# Editing a nanobody against a bacterial cupin type-2 domain-containing protein

Target: MRKFIALGVIAAGFSTHSLHAATRVTPLTAHDLQGIPGKEGAMLTVDYGPGDSDPIHKHNASVFVYVLKGSVIMQVKGGVPVTLKEGQTFFEGPDDIHLVGRNASQTEPARFLAFFVKNKTAPFVSPAN

Starting nanobody, numbered sequentially: QVQLVESGGGLVQAGGSLRLSCAASGITSSIFEIGWYRQAPGKERELVAGIVGFTGGTYYADSVKGRFTISRDNAKNTVYLQMNSLKPEDTAVYYCAATTIYSLVAFYWGQGTQVTVSS

Predicted structure:
Amino acid sequence: MRKFIALGVIAAGFSTHSLHAATRVTPLTAHDLQGIPGKEGAMLTVDYGPGDSDPIHKHNASVFVYVLKGSVIMQVKGGVPVTLKEGQTFFEGPDDIHLVGRNASQTEPARFLAFFVKNKTAPFVSPAN
Amino acid sequence: QVQLVESGGGLVQAGGSLRLSCAASGITSSIFEIGWYRQAPGKERELVAGIVGFTGGTYYADSVKGRFTISRDNAKNTVYLQMNSLKPEDTAVYYCAATTIYSLVAFYWGQGTQVTVSS
């Protein structure tokens, strides 16, 4: 009699990788943008652990990315995936859907700076409905 | 990991008031943004009000400005939505939602609390 694999399905349960999410956002600064009423700028860093990725999302902002350490892969819907190394940049606008945001390495951490330009009255991220 | 539990919904006459509470538990120091969304039958979920953790900035949907006030009590890890001058259009399930510094793009949702405003 063959052994049952039913267990394999159950092990699925838990987004097992989320237990190891080393992703860490560090807010740095935020300021009203004088001369541009209603807008603010905000800077933060994102650390990815090896193999980390973000779910699909949308920002309520223009976002400029600058890679500080390691390498990341980024893609907006309708564009091609781009591998970014230290010193390279990426841009996404307020209407872009961020399809891929992940560490390019399974073994090394990565870090990037994110600079947001957004309406002061908007959240940083909208849920993906 | 953060858990959110809403309370304070109910039935109220137009022009009345309600105060919603969202009690947060778990690693609440990690909350990046927290606020309220609502969903009326047959409509998409929409932002109502929120607070940015690191700036303390508050924001409101245009439809509720001047009537609703969001506030928080850090000692109780609770966010409040004071809803005044309620209208039948405010009838919806109200959800507390948060993001964290461990993922700005992964939302934690409460179970929702029903608000019904009778004309």

All structures here are models, and every effect on binding is an estimate that no experiment has tested.

## 1. V105→A

Q: The binder's V105, in CDR3, touches target D54, P55, H57 and V125. Does V105→A leave predicted binding unchanged?

A: No, it goes up, and this mutant becomes the reference. Alanine keeps only the contacts with P55 and H57. Branched valine may be too bulky beside this target loop.

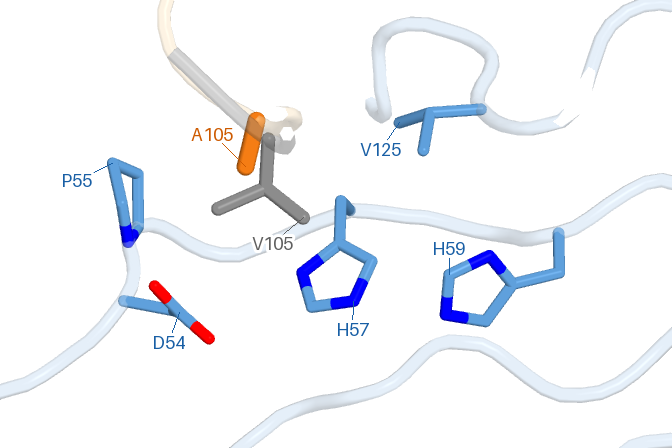
V105→A near target D54, P55 and H57, with the old side chain gray, the new one orange and target residues blue. Only one of the repeated predictions is pictured each time, with dashes for its possible hydrogen bonds; a bond that most other predictions lack is treated as absent in the text.

## 2. T55→Y

Q: T55 in CDR2 just grazes target A30. Where does T55→Y land relative to the reference?

A: On par in the prediction, so threonine stays. Tyrosine rests against target A30 and F124 and hydrogen-bonds to E40, but these extra contacts bring no evident gain.

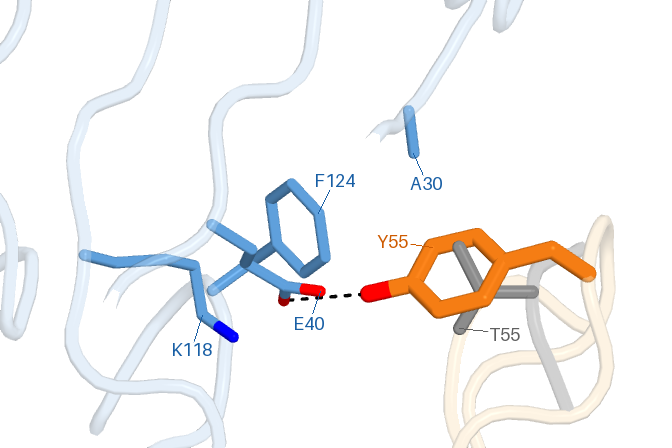
T55→Y with target A30, E40 and F124.

## 3. F32→L

Q: F32 in CDR1 lies against target P27, L44 and F124. Should I expect F32→L to boost binding?

A: No, expect no change, and F32 stays. Leucine touches target V25 and P27, while binder I101 loses its packing against V25 and A105 loses P55. A smaller hydrophobic residue seems adequate here.

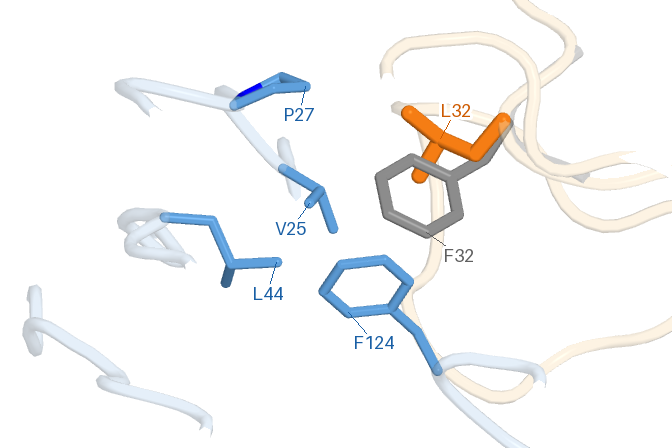
F32→L among target V25, P27, L44 and F124.

## 4. Y102→W

Q: Y102 in CDR3 leans on target R24. Does Y102→W leave modeled binding unchanged?

A: Yes, essentially, so the edit is dropped. Tryptophan only skims target T23 and R24, suggesting that the larger ring finds no extra surface to cover.

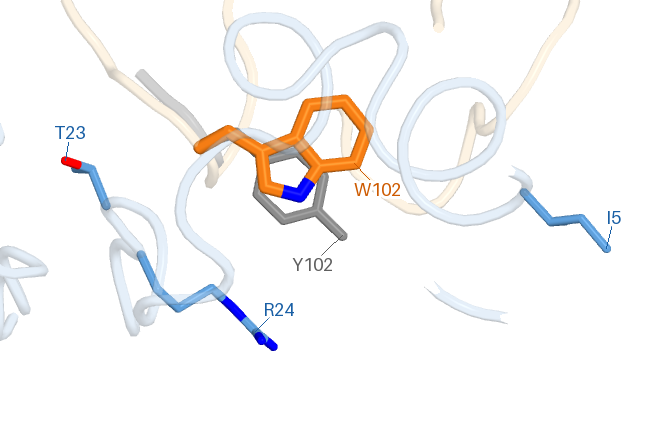
Y102→W beside target T23 and R24.

## 5. F54→W/A106→G

Q: F54 in CDR2 contacts target P27, A30 and F124, and A106 in CDR3 brushes P55. Where does F54→W/A106→G land relative to the reference?

A: Above it in predicted binding, and both edits carry forward. Tryptophan keeps the old contacts and adds target T29, while glycine still only brushes P55. The broader ring may cover this largely nonpolar patch better, or glycine may relax CDR3. Their contributions cannot be separated.

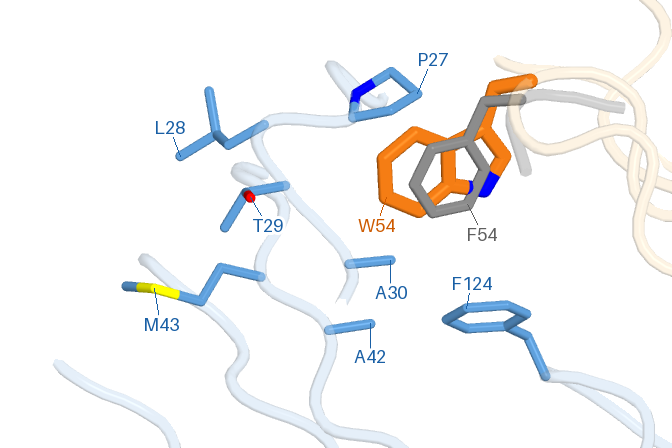
F54→W with target P27, T29, A30 and F124.

## 6. A105→V

Q: A105 in CDR3 meets target P55 and H57. Should I expect A105→V to boost binding?

A: No, expect a decline, so alanine stays. Valine regains target D54 and V125, yet those contacts probably reflect crowding more than a good fit.

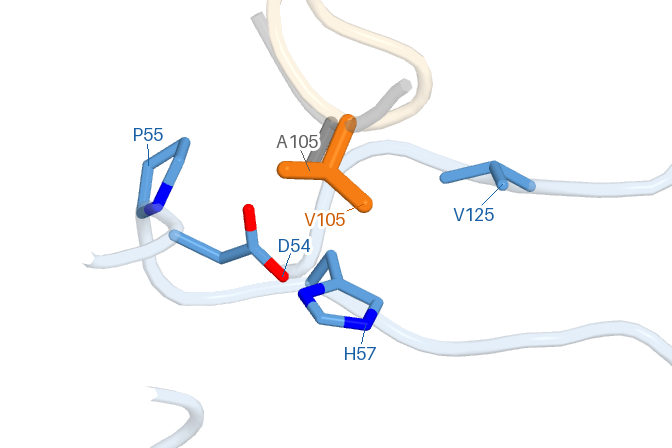
A105→V near target D54, P55, H57 and V125.

## 7. L104→I

Q: L104 in CDR3 sits against target V25 and V125. Does L104→I leave predicted binding unchanged?

A: Yes, and leucine is retained. Isoleucine touches the same valines, though binder Y102 slips off target R24. Either hydrophobic shape appears to serve.

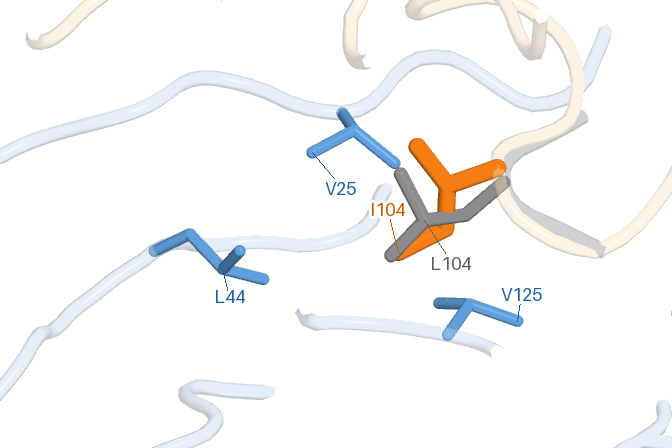
L104→I with target V25 and V125.

## 8. E33→Q

Q: E33 in CDR1 contacts target P123 and F124 and hydrogen-bonds to the F124 backbone. Where does E33→Q land relative to the reference?

A: Above it in the model, making this the new reference. Glutamine preserves those interactions and adds a hydrogen bond to the target's V125 backbone. Its amide can donate as well as accept, and probably costs less to bury than a charged carboxylate. The gain comes despite binder F32, L104 and A105 losing target P27, V25 and P55, respectively.

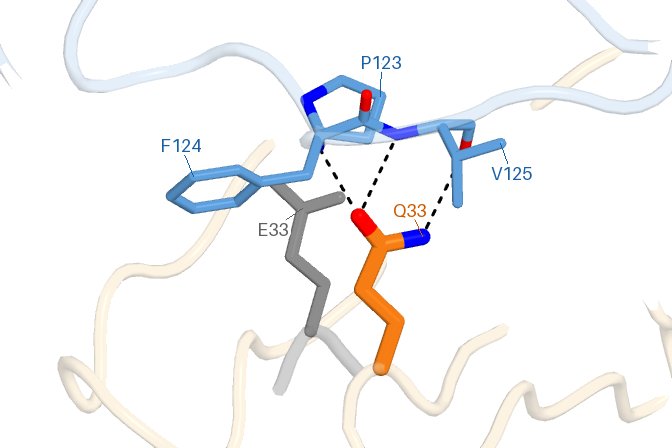
E33→Q beside target P123, F124 and V125.

## 9. Y59→N/F107→V

Q: Y59 in CDR2 lines target T121, A122 and P123, while F107 in CDR3 covers V125, S126 and P127. Should I expect Y59→N/F107→V to boost binding?

A: No, expect a steep decline, and neither edit is kept. Asparagine retains tyrosine's partners, but valine reaches only P127. Binder Q33 also loses its packing against target P123 and F124, while A105 gains D54 and P55. Removing both rings plausibly loosens the hold on this stretch, though either edit could dominate.

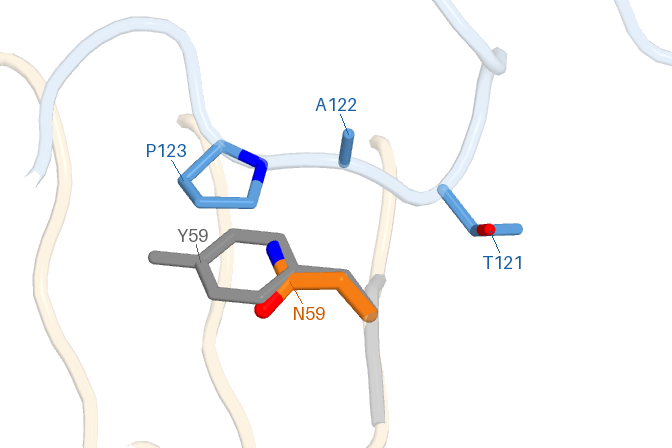
Y59→N along target T121, A122 and P123.

## 10. F107→I

Q: The binder's F107 spans target V125 through P127. Does F107→I leave computed binding unchanged?

A: No, it goes down, so phenylalanine stays. Isoleucine holds only P127, although binder A105 picks up target P55. Hydrophobicity alone seems insufficient without the ring's reach and flat face.

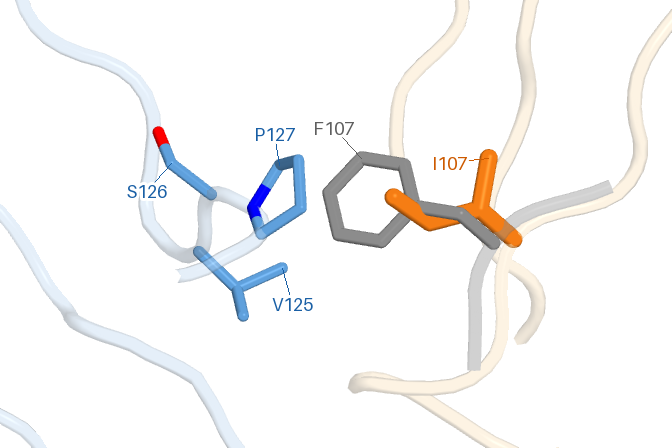
F107→I with target V125, S126 and P127.

## 11. Y59→F

Q: The binder's Y59 runs along target T121 through P123. Where does Y59→F land relative to the reference?

A: On par in the prediction, and tyrosine remains. Phenylalanine keeps the same partners, though binder Q33 loses its packing against target F124. The hydroxyl looks dispensable.

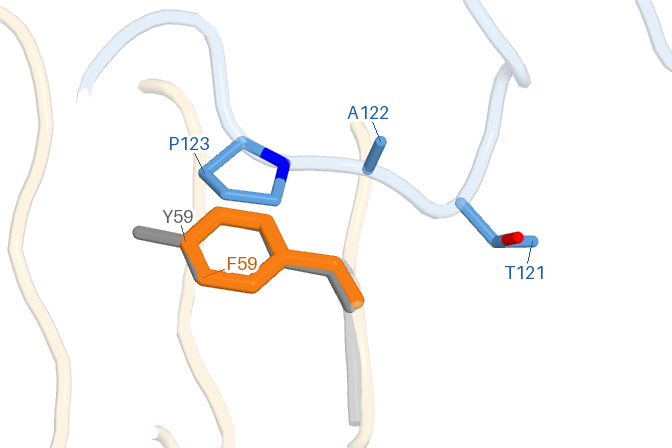
Y59→F along target T121, A122 and P123.

## 12. Q33→V/L104→I

Q: The binder's Q33 touches target P123 and F124 and hydrogen-bonds to the F124 and V125 backbone, while L104 touches V125. Should I expect Q33→V/L104→I to boost binding?

A: No, expect a large drop, and both edits are discarded. The nanobody shifts: V33 has no stable contact, I104 moves to target R24, V25 and D54, and binder F32 leaves L44 and F124. Since L104→I was neutral on an earlier reference, the likelier cause is valine, whose side chain cannot hydrogen-bond.

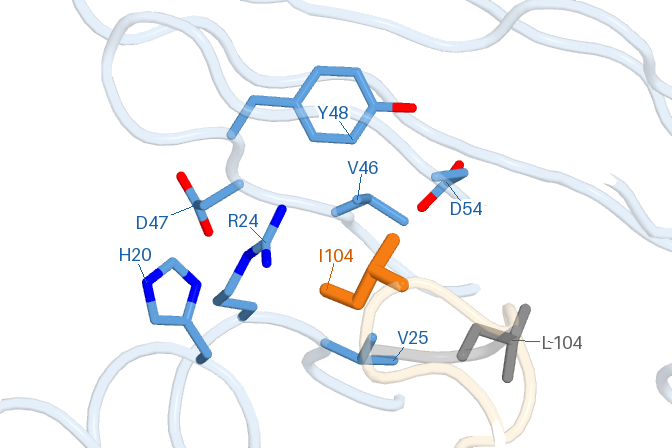
L104→I near target R24, V25 and D54, with the old binder laid onto the new pose.

## 13. T58→V/Y102→A

Q: T58 in CDR2 skims target K120 and T121, and Y102 in CDR3 rests on R24. Does T58→V/Y102→A leave predicted binding unchanged?

A: Yes, so the reference stands. Valine grazes target T121, and alanine grazes T23 and R24. Binder F32 gains target V25 as I101 loses R24. Unless the edits offset each other, neither original side chain contributes much.

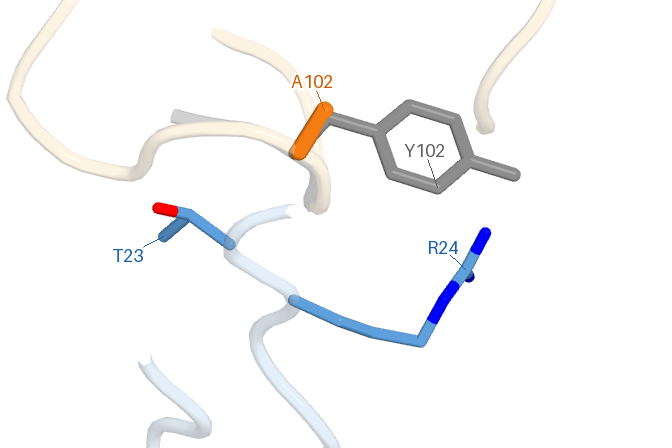
Y102→A beside target T23 and R24.

## 14. F107→N

Q: The binder's F107 lies across target V125, S126 and P127. Where does F107→N land relative to the reference?

A: Below it in modeled binding, so F107 stays. Asparagine scarcely reaches P127, and binder W109 loses that proline too, amid other contact shifts. As with isoleucine, a smaller side chain seems to leave this surface poorly covered.

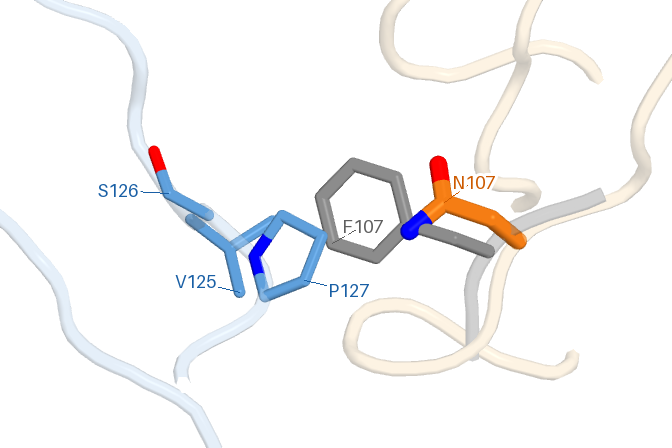
F107→N with target V125, S126 and P127.

## 15. A105→Q

Q: The binder's A105 now touches only target H57. Should I expect A105→Q to boost binding?

A: No, expect a decline, and alanine is retained. Glutamine contacts target D54, P55 and H57, and binder L104 regains V25. With polar glutamine and nonpolar valine both trailing alanine, size is the likely problem.

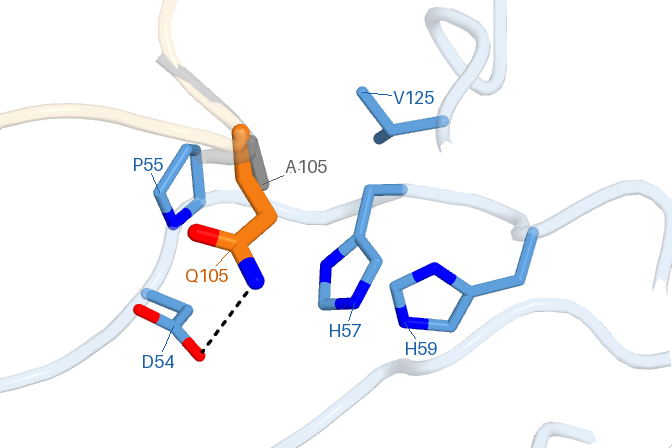
A105→Q near target D54, P55 and H57.

## 16. Q33→Y/T58→L

Q: The binder's Q33 hydrogen-bonds to the backbone of target F124 and V125, while T58 lightly touches K120 and T121. Does Q33→Y/T58→L leave predicted binding unchanged?

A: No, it falls sharply, and neither edit survives. The model finds no reliable placement, so new contacts cannot be read. Tyrosine may be too bulky for glutamine's site, but leucine could also contribute.

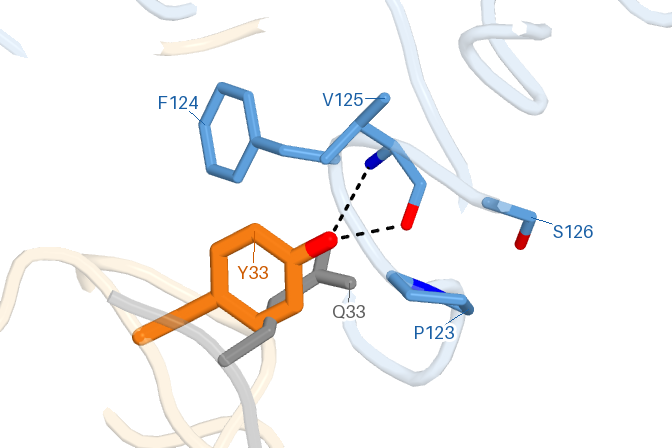
Q33→Y with target P123, F124, V125 and S126.

## 17. Q33→R/T58→I

Q: The binder's Q33 nestles against target P123 and F124, bonding to the backbone, and T58 brushes K120 and T121. Where does Q33→R/T58→I land relative to the reference?

A: Far below it in the prediction, so both edits are dropped. Again the binding geometry is too uncertain to interpret. Long, charged arginine may fit poorly where the amide sat, although this mutant does not isolate it.

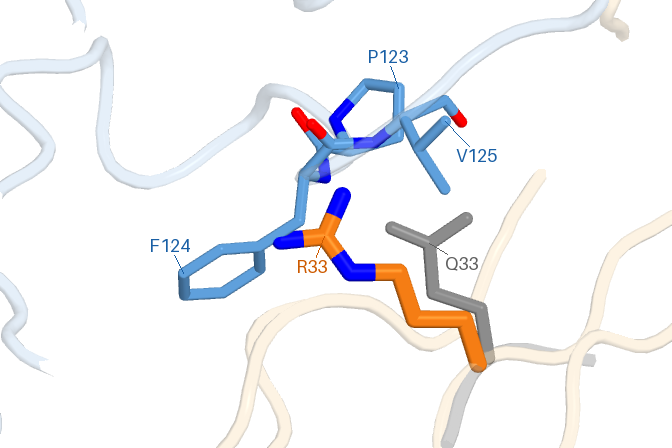
Q33→R near target P123, F124 and V125, with the mutant laid onto the earlier design's pose.

## 18. A105→V

Q: The binder's A105 contacts target H57, in a reference that now carries Q33. Should I expect A105→V to boost binding here?

A: No, expect a decline, so alanine stays. Valine touches target D54, P55, H57 and V125. Binder L104 regains target V25, but Q33 loses its packing against P123 and F124. Crowding is again a plausible cause.

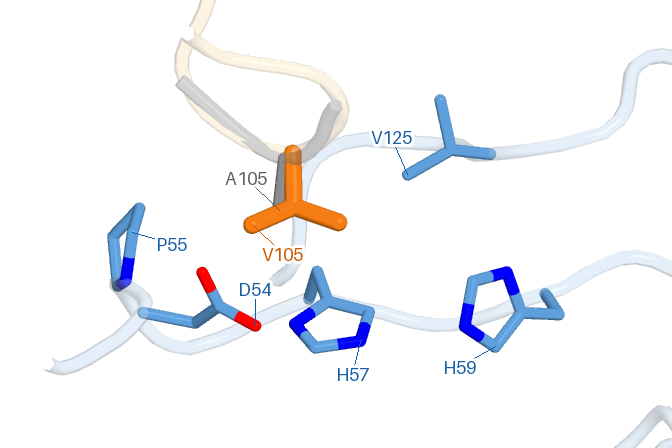
A105→V near target D54, P55, H57 and V125.

## What this target wants

The best design is mutant 8, carrying E33→Q/F54→W/V105→A/A106→G. Its predicted binding is far better than that of the starting nanobody, and its interface is modeled with confidence.

Final sequence: QVQLVESGGGLVQAGGSLRLSCAASGITSSIFQIGWYRQAPGKERELVAGIVGWTGGTYYADSVKGRFTISRDNAKNTVYLQMNSLKPEDTAVYYCAATTIYSLAGFYWGQGTQVTVSS

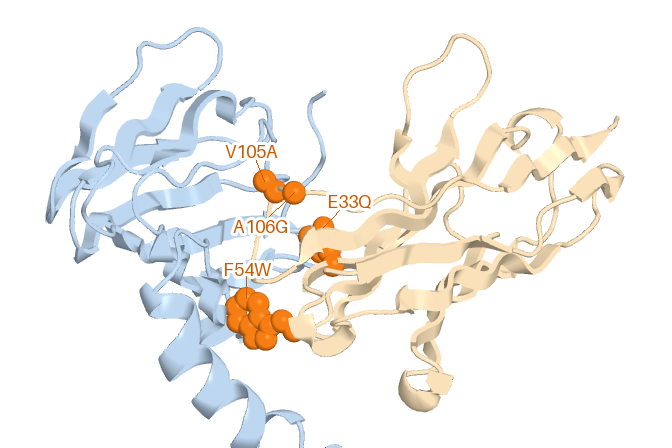
The final complex, with the target pale blue, the binder pale orange and side chains that differ from the start as orange spheres.

The predictions favor a binder that grips the target's T121 to P127 loop. Glutamine is the preferred residue at binder position 33, where it hydrogen-bonds to the backbone of target F124 and V125. Binder F107 covers target V125 through P127, and Y59 lines T121 through P123, where phenylalanine also serves.

Nearby, binder W54 spreads over target P27, T29, A30, A42 and F124, though its benefit was seen only together with G106. Binder positions 32 and 104 accept the similar hydrophobic residues tried, while 105 favors small alanine beside target H57. Binder I101 pairs backbone to backbone with target V25, and Y37, L47, V52 and W109 add contacts with the target loop, but none of these was varied.

The predictions argue against enlarging binder position 105, shrinking 107, or putting valine, tyrosine or arginine at 33, although those last substitutions were tried only alongside other edits. Bigger rings at 55 and 102 bring no computed gain, so touching more of the target is not enough by itself.